Researcher: An arginine on a loop near the end of the chain marks this site on phospholipase A2 from Testudines, offering a binder its charge, its long stalk and its backbone.

The target is: HAWPHTFLCLSGTQGSLLEFRKMINQATGKSAILSYYGYGCYCGSDGKGEPKDATDWCCRAHHCCYKRLKRLSREKHASLSLSVLAALGSWCEEQVCDCDKSTAFCLERNLKTFNSLYVRYRDSKCTGFTPNC

The starting minibinder is: MPDDPRAAFEGLPPEERLRAAARLIRKVLADYDRARDRGDDAGMRAVWAYARRFDEVLDEELERLN

Here is the predicted structure of the unmutated complex.
């Protein structure tokens, strides 16, 4: 299951996904679709195993950022009025944007070690310890 | 894949356009993987060029949603 695509904090996920794609393109000068979707063990999926490099660690951290938001929004959602739920939605959008921005900058900072051999990396090669968030 | 990525979105409501975008992204990546597995460098370059045009179309779709 794709954690970043849940309705609560990601109701504009499909639009947010396009915004995240654009952020990556602009920050890195690379096509997010071809360079990062499926890069290493964590970029473009929840993944498993030891992250391959600093770029892959950016993507692991991104998954952890979304996981934290999903947990927090679930805790805040219980027993809330409609007006508070609307405010929570706006908060969620801001937090998702922060996760996405941080990741795009992380990818840009690590362009020096970007490894084309990790593009479209096979998940069967992702072994070792899966880091805790 | 359609020659013009815009064709994938014609006549679709916004929520279906985003699903169509996701489907086309998966097709582009699968075509890239097949070309790579065959050692088809020209095929890989063709998919890459298509993806660049697709990026432009996706930027346009994002503008429509805002």
């Amino acid at each position: 299951h794709a954690w970043p695509h849940t309705f609560l904090c990601l109701s504009g996920t499909q639009g947010s996904l396009l915004e995240f794609r654009k952020m990556i393109n602009q920050a890195t000068g690379k096509s997010a679709i071809l360079s990062y979707y499926g890069y290493g063990c964590y970029c473009g999926s929840d993944g498993k195993g030891e992250p391959k490099d600093a770029t892959d660690w950016c993507c692991r951290a991104h998954h952890c950022c979304y996981k934290r938001l999903k947990r927090l929004s679930r805790e805040k959602h219980a027993s809330l009025s409609l007006s508070v739920l609307a405010a929570l939605g706006s908060w969620c959008e801001e937090q998702v944007c922060d996760c996405d921005k941080s990741t795009a900058f992380c990818l840009e900072r690590n362009l020096k070690t970007f490894n084309s051999l990790y593009v479209r990396y096979r998940d069967s090669k992702c072994t070792g310890f899966t880091p805790n968030c | 894949m359609p020659d013009d990525p815009r064709a994938a979105f014609e006549g679709l409501p916004p929520e279906e356009r985003l699903r169509a975008a996701a489907r086309l992204i998966r097709k582009v990546l699968a075509d890239y993987d097949r070309a790579r597995d065959r050692g088809d460098d020209a095929g890989m370059r063709a998919v890459w060029a298509y993806a660049r045009r697709f990026d432009e179309v996706l930027d346009e779709e994002l503008e429509r949603l805002n």

How do they meet?

Modeller: Every structure and binding outcome here comes from computation, not experiment. That arginine is target R120, met by L29, Y32, D33 and R36 of binder helix 2. Helices 2 and 3 share a hydrophobic patch around target I33 and L34, while helix 3 carries acids that pair with target R21. Each trial alters the template, meaning the best binder so far.

Researcher: What do the substitutions L29M and N66Q do?

Modeller: Predicted affinity falls. L29 rests against target I33, Y37 and R120, whereas methionine keeps only target Y37 and the pose shifts. Terminal residue 66 merely grazes the target either way, so the loss of leucine's branched shape may matter more.

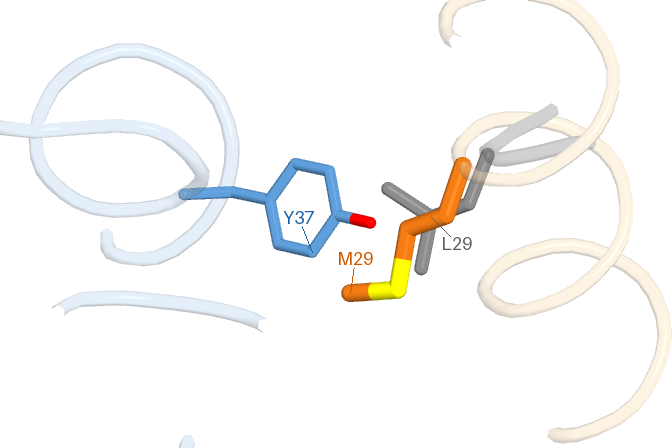
L29M by target Y37, with the old binder overlaid on the new pose, the old side chain gray, the new orange and target residues blue. Throughout, dashed lines are the polar contacts of just the one model drawn; the text goes by what most predictions agree on, which may be fewer bonds.

Researcher: And Y32H with L62H?

Modeller: The predicted effect is strongly negative. H32 keeps tyrosine's partners, but H62 in helix 3 loses target K22 while retaining target L18 and E19. Histidine may be too polar for either packing position.

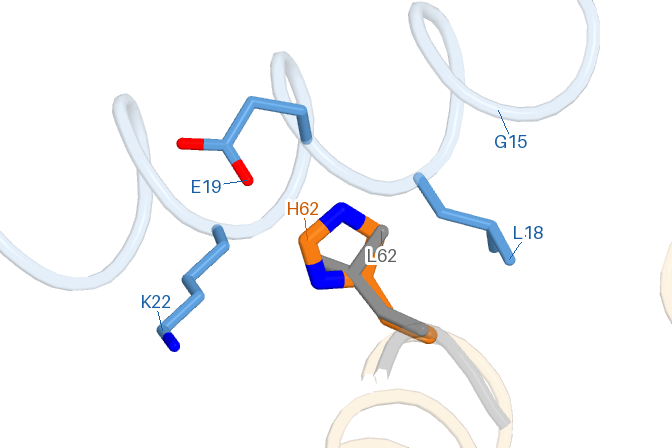
L62H beside target G15, L18, E19 and K22.

Researcher: What about D33E and R36F in helix 2?

Modeller: Predicted affinity falls sharply. D33 forms a salt bridge with target R120, whose backbone accepts a hydrogen bond from R36. Phenylalanine's side chain cannot donate that bond, though the variant's placement is too uncertain to show new contacts.

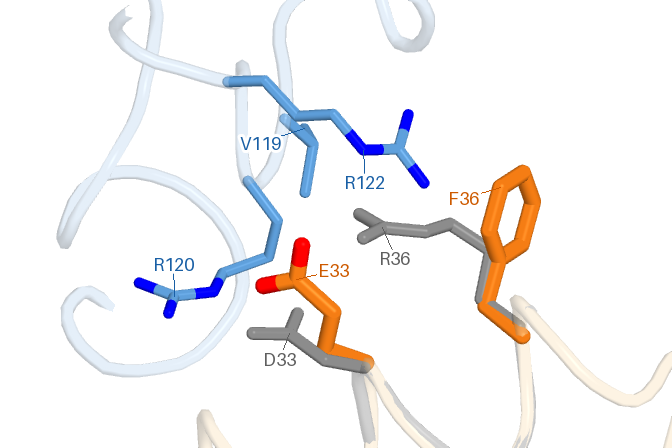
R36F and D33E, overlaid on the earlier pose, near target V119, R120 and R122.

Researcher: How do E15L and Y32Q fare?

Modeller: Their predicted effect is negative. Position 15 loses a faint touch on target Q14. Q32 still meets target R120 but trades packing against target L34 for a backbone hydrogen bond, perhaps a poor exchange for a ring.

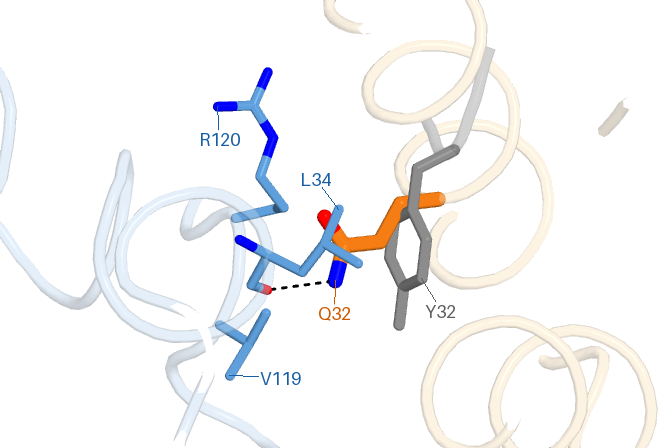
Y32Q among target L34, V119 and R120.

Researcher: Suppose the substitutions are L18F and L62P.

Modeller: Predicted affinity falls. In a shifted pose, F18 keeps target L18 and swaps target Q14 for G15. P62 gives up leucine's packing and only brushes target K22; proline may also distort helix 3.

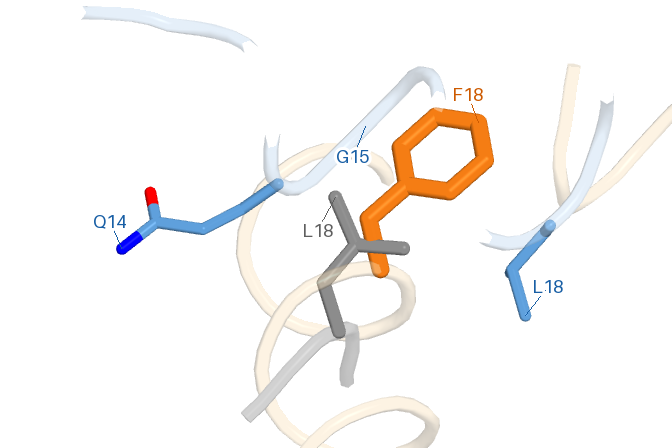
L18F near target Q14, G15 and L18.

Researcher: And L18F paired with F54H?

Modeller: Here the predicted effect is strongly negative. F18 keeps leucine's partners and adds target G15, but H54 loses phenylalanine's hold on target I33. That suggests a cost to polarity in this hydrophobic patch, although neither substitution is isolated.

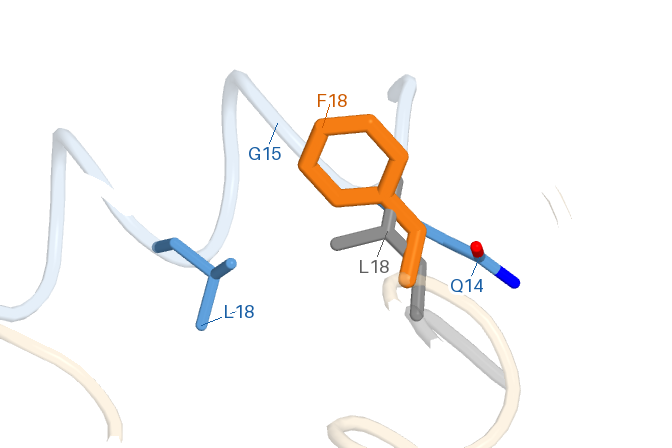
L18F alongside target Q14, G15 and L18.

Researcher: What follows from D33W and L62F?

Modeller: A large fall in predicted affinity. F62 preserves leucine's contacts, but tryptophan forfeits the salt bridge to target R120, and binder R36 loses its backbone hydrogen bond there. Weaker anchoring of that loop is a plausible cause.

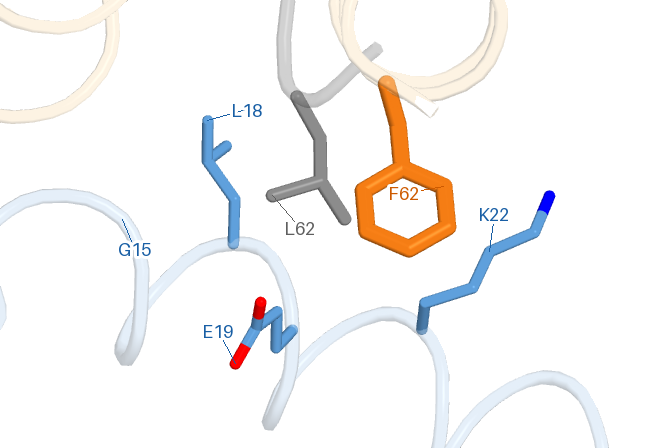
L62F beside target G15, L18, E19 and K22.

Researcher: How about L18T with D37E?

Modeller: The predicted effect is negative. The binder sits differently, and the smaller threonine leaves target Q14 and scarcely reaches target L18. E37 loses aspartate's salt bridge to target R122, hinting that length matters as well as charge.

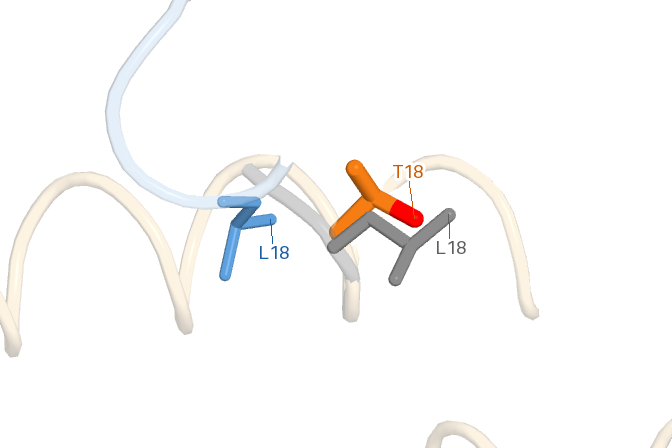
L18T by target L18, with the old binder overlaid on the new pose.

Researcher: What happens with R19Y and D59L?

Modeller: Predicted affinity falls steeply, and no reliable placement emerges. R19 only skims target Q14, whereas D59 in helix 3 pairs with target R21. Uncharged leucine cannot replace that salt bridge, which may be the greater loss.

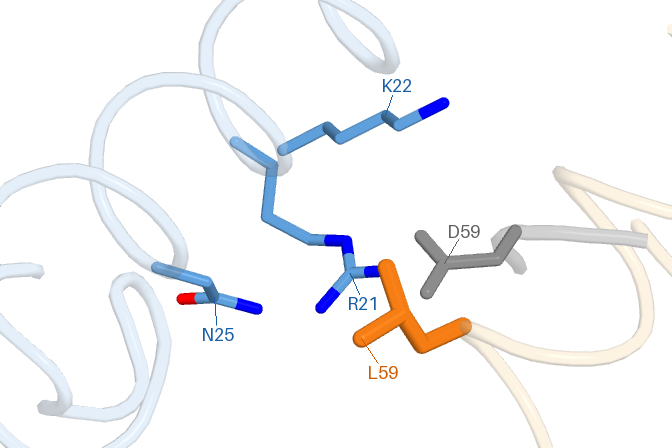
D59L near target R21, K22 and N25.

Researcher: And V28W with L58D?

Modeller: The predicted effect is strongly negative, with the binding geometry unresolved. V28 lightly touches target I33 and L34, where tryptophan might crowd. L58 lies against target L18 and R21, where aspartate may bury a charge beside leucine.

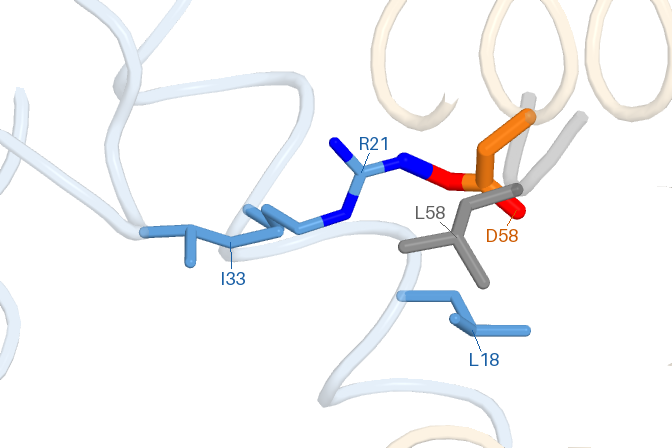
L58D among target L18, R21 and I33.

Researcher: What do L18I and L29R give?

Modeller: Predicted affinity falls a long way. I18 keeps target Q14 but loses target L18. R29 abandons target I33, Y37 and R120 and just grazes target G38. A positive charge probably suits neither the hydrophobic patch nor its neighbouring arginine.

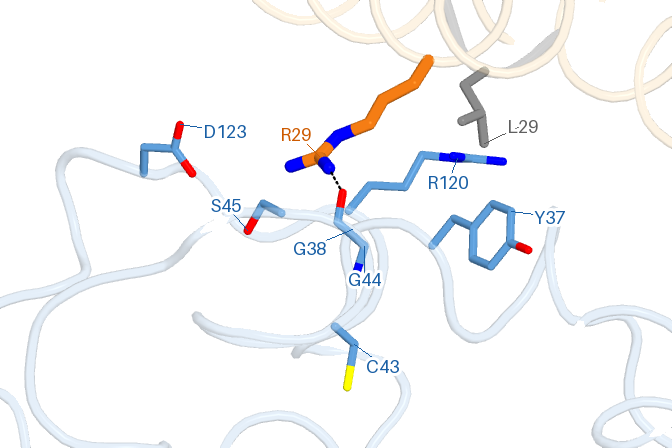
L29R with target Y37, G38, R120 and nearby residues.

Researcher: Consider R36Y and D37M.

Modeller: Their predicted effect is strongly negative. They replace the hydrogen-bond donor to target R120's backbone and the acid paired with target R122. Losing those polar links could explain it, but the variant has no trustworthy pose to inspect.

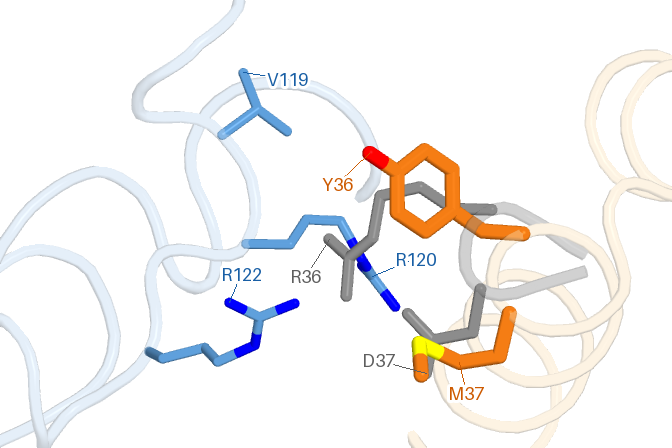
R36Y and D37M near target V119, R120 and R122.

Researcher: What about L18D with D33M?

Modeller: Predicted affinity falls heavily. D18 replaces leucine's packing with hydrogen bonds to the backbone of target L17 and L18. M33 lies against target R120 without aspartate's salt bridge. The new contacts apparently cannot repay the old.

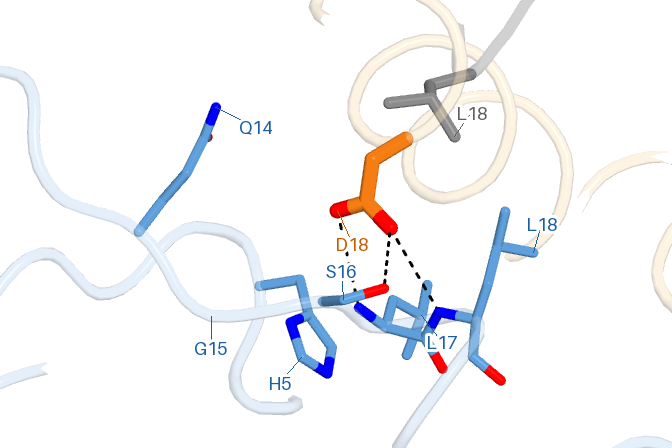
L18D near target Q14, G15, S16, L17 and L18.

Researcher: How do Y32F and F54L fare?

Modeller: Predicted affinity rises, and this variant replaces the starting design as the template. F32 still meets target L34 and R120, and L54 still meets target I33. Both side chains are nonpolar, but the unchanged partners explain neither the gain nor which substitution supplies it.

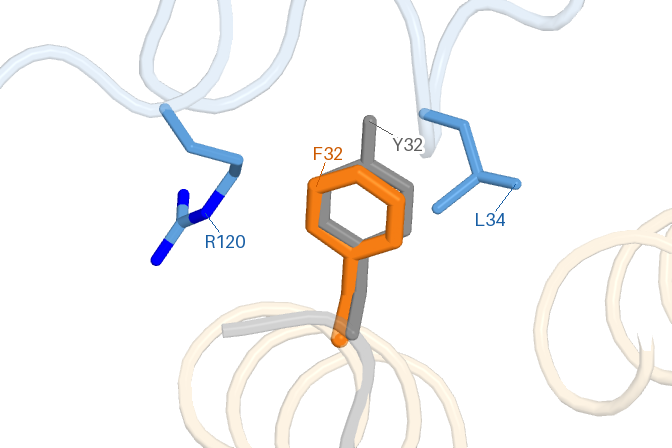
Y32F beside target L34 and R120.

Researcher: On that template, what do K27R and W48K do?

Modeller: The predicted effect is positive, so both join the template. Position 27 has no lasting target contact before or after. K48 in helix 3 touches target L34 as tryptophan does, presumably through its hydrocarbon stalk. Binder F32 gains target V119, which may help, though the credit cannot be divided.

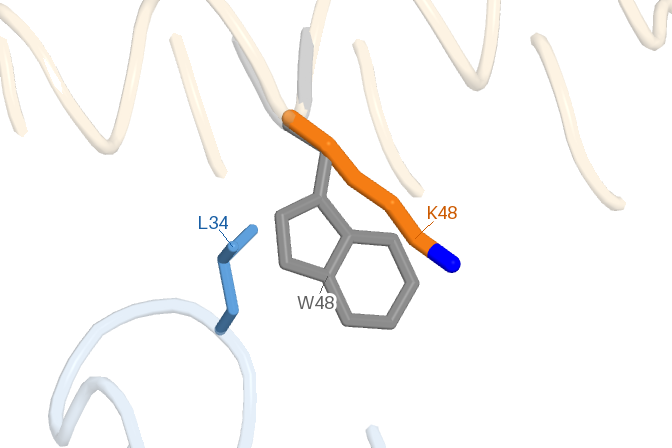
W48K beside target L34.

Researcher: And L18E with D55E?

Modeller: Predicted affinity is about level, so the template stays. E18 trades target L18 for packing and a backbone hydrogen bond at target L17. E55 keeps aspartate's links to target R21, N25 and S31, adding packing and hydrogen bonds to the backbone of target A32 and I33, while binder D59 leaves target K22. The cost of shedding water may offset the additions.

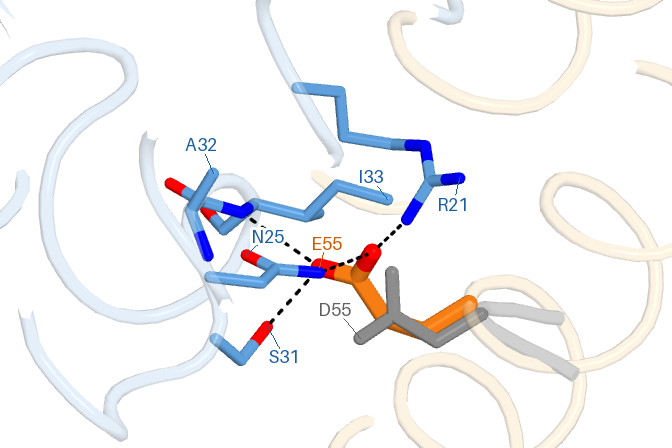
D55E among target R21, N25, S31, A32 and I33.

Researcher: What comes of L29P and K48W?

Modeller: A strongly negative predicted effect. The restored tryptophan still touches target L34, but P29 loses target I33 and R120, and binder F32 loses target L34 and V119. Proline plausibly disrupts helix 2, though the reversal may contribute.

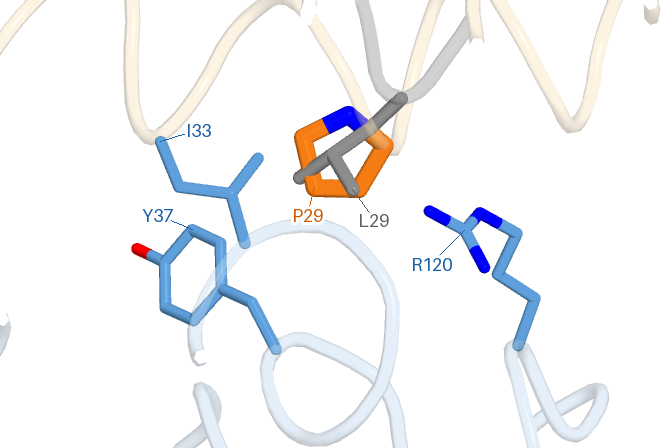
L29P near target I33, Y37 and R120.

Researcher: How about E61M and L65T in helix 3?

Modeller: The predicted effect is roughly neutral, and neither is kept. Position 61 skims target L18 either way, and T65 loses leucine's faint touches on target G15 and L18. Both positions seem peripheral.

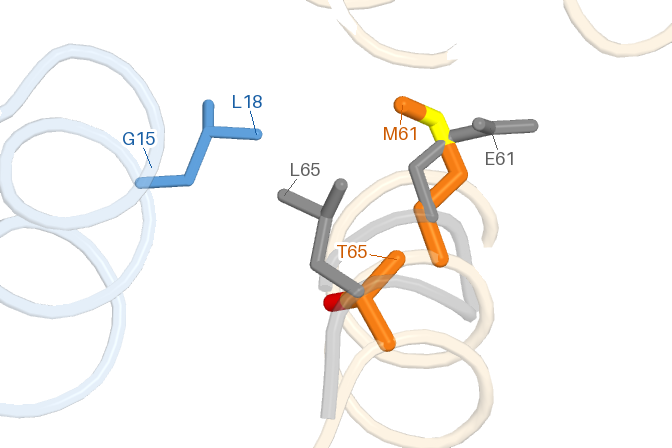
L65T and E61M near target G15 and L18.

Researcher: And L29M with L58P?

Modeller: Predicted affinity falls sharply, leaving no dependable pose. One leucine covers target I33, Y37 and R120, the other target L18 and R21. Methionine may fit less well, and proline may kink helix 3.

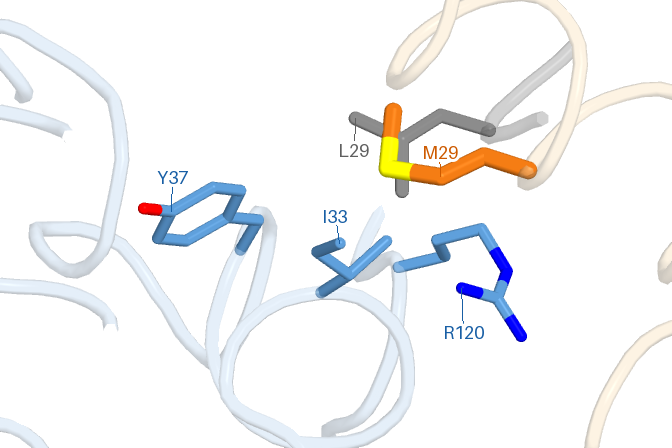
L29M near target I33, Y37 and R120.

Researcher: Which design comes out best overall?

Modeller: The template carrying K27R, Y32F, W48K and F54L, with predicted affinity far above the start and a confidently modelled interface.

Its sequence is: MPDDPRAAFEGLPPEERLRAAARLIRRVLADFDRARDRGDDAGMRAVKAYARRLDEVLDEELERLN

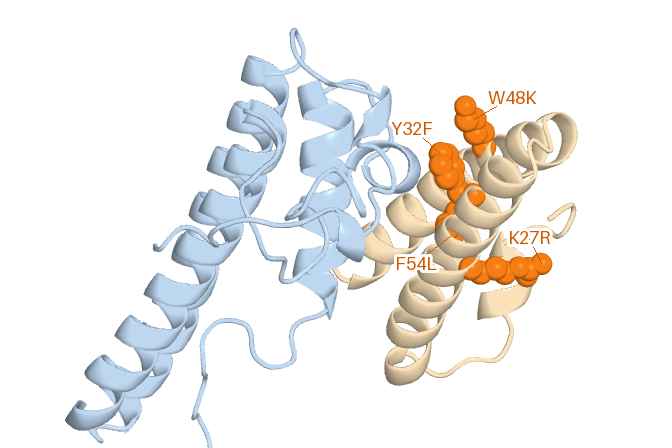
The whole final complex, target pale blue and binder pale orange, with K27R, Y32F, W48K and F54L as orange spheres.

Researcher: So what does this target want from a binder?

Modeller: Because substitutions come in pairs, single-position lessons are inferences. The predictions favor a nonpolar centre over target I33, L34 and Y37: binder I25, V28, L29, A51 and L54, with phenylalanine at 32 and room for lysine at 48. They also favor leucines at 58 and 62 over target L18, which binder L18 helps cover.

Around that centre, they favor aspartates at 33 and 37 for target R120 and R122, arginine at 36 for that loop's backbone, and acids at 55 and 59 for target R21. They argue against removing those salt bridges, putting proline in the contacting helices, or placing polar side chains at 29, 32, 54, 58 or 62. Extra hydrogen bonds do not by themselves promise higher predicted affinity.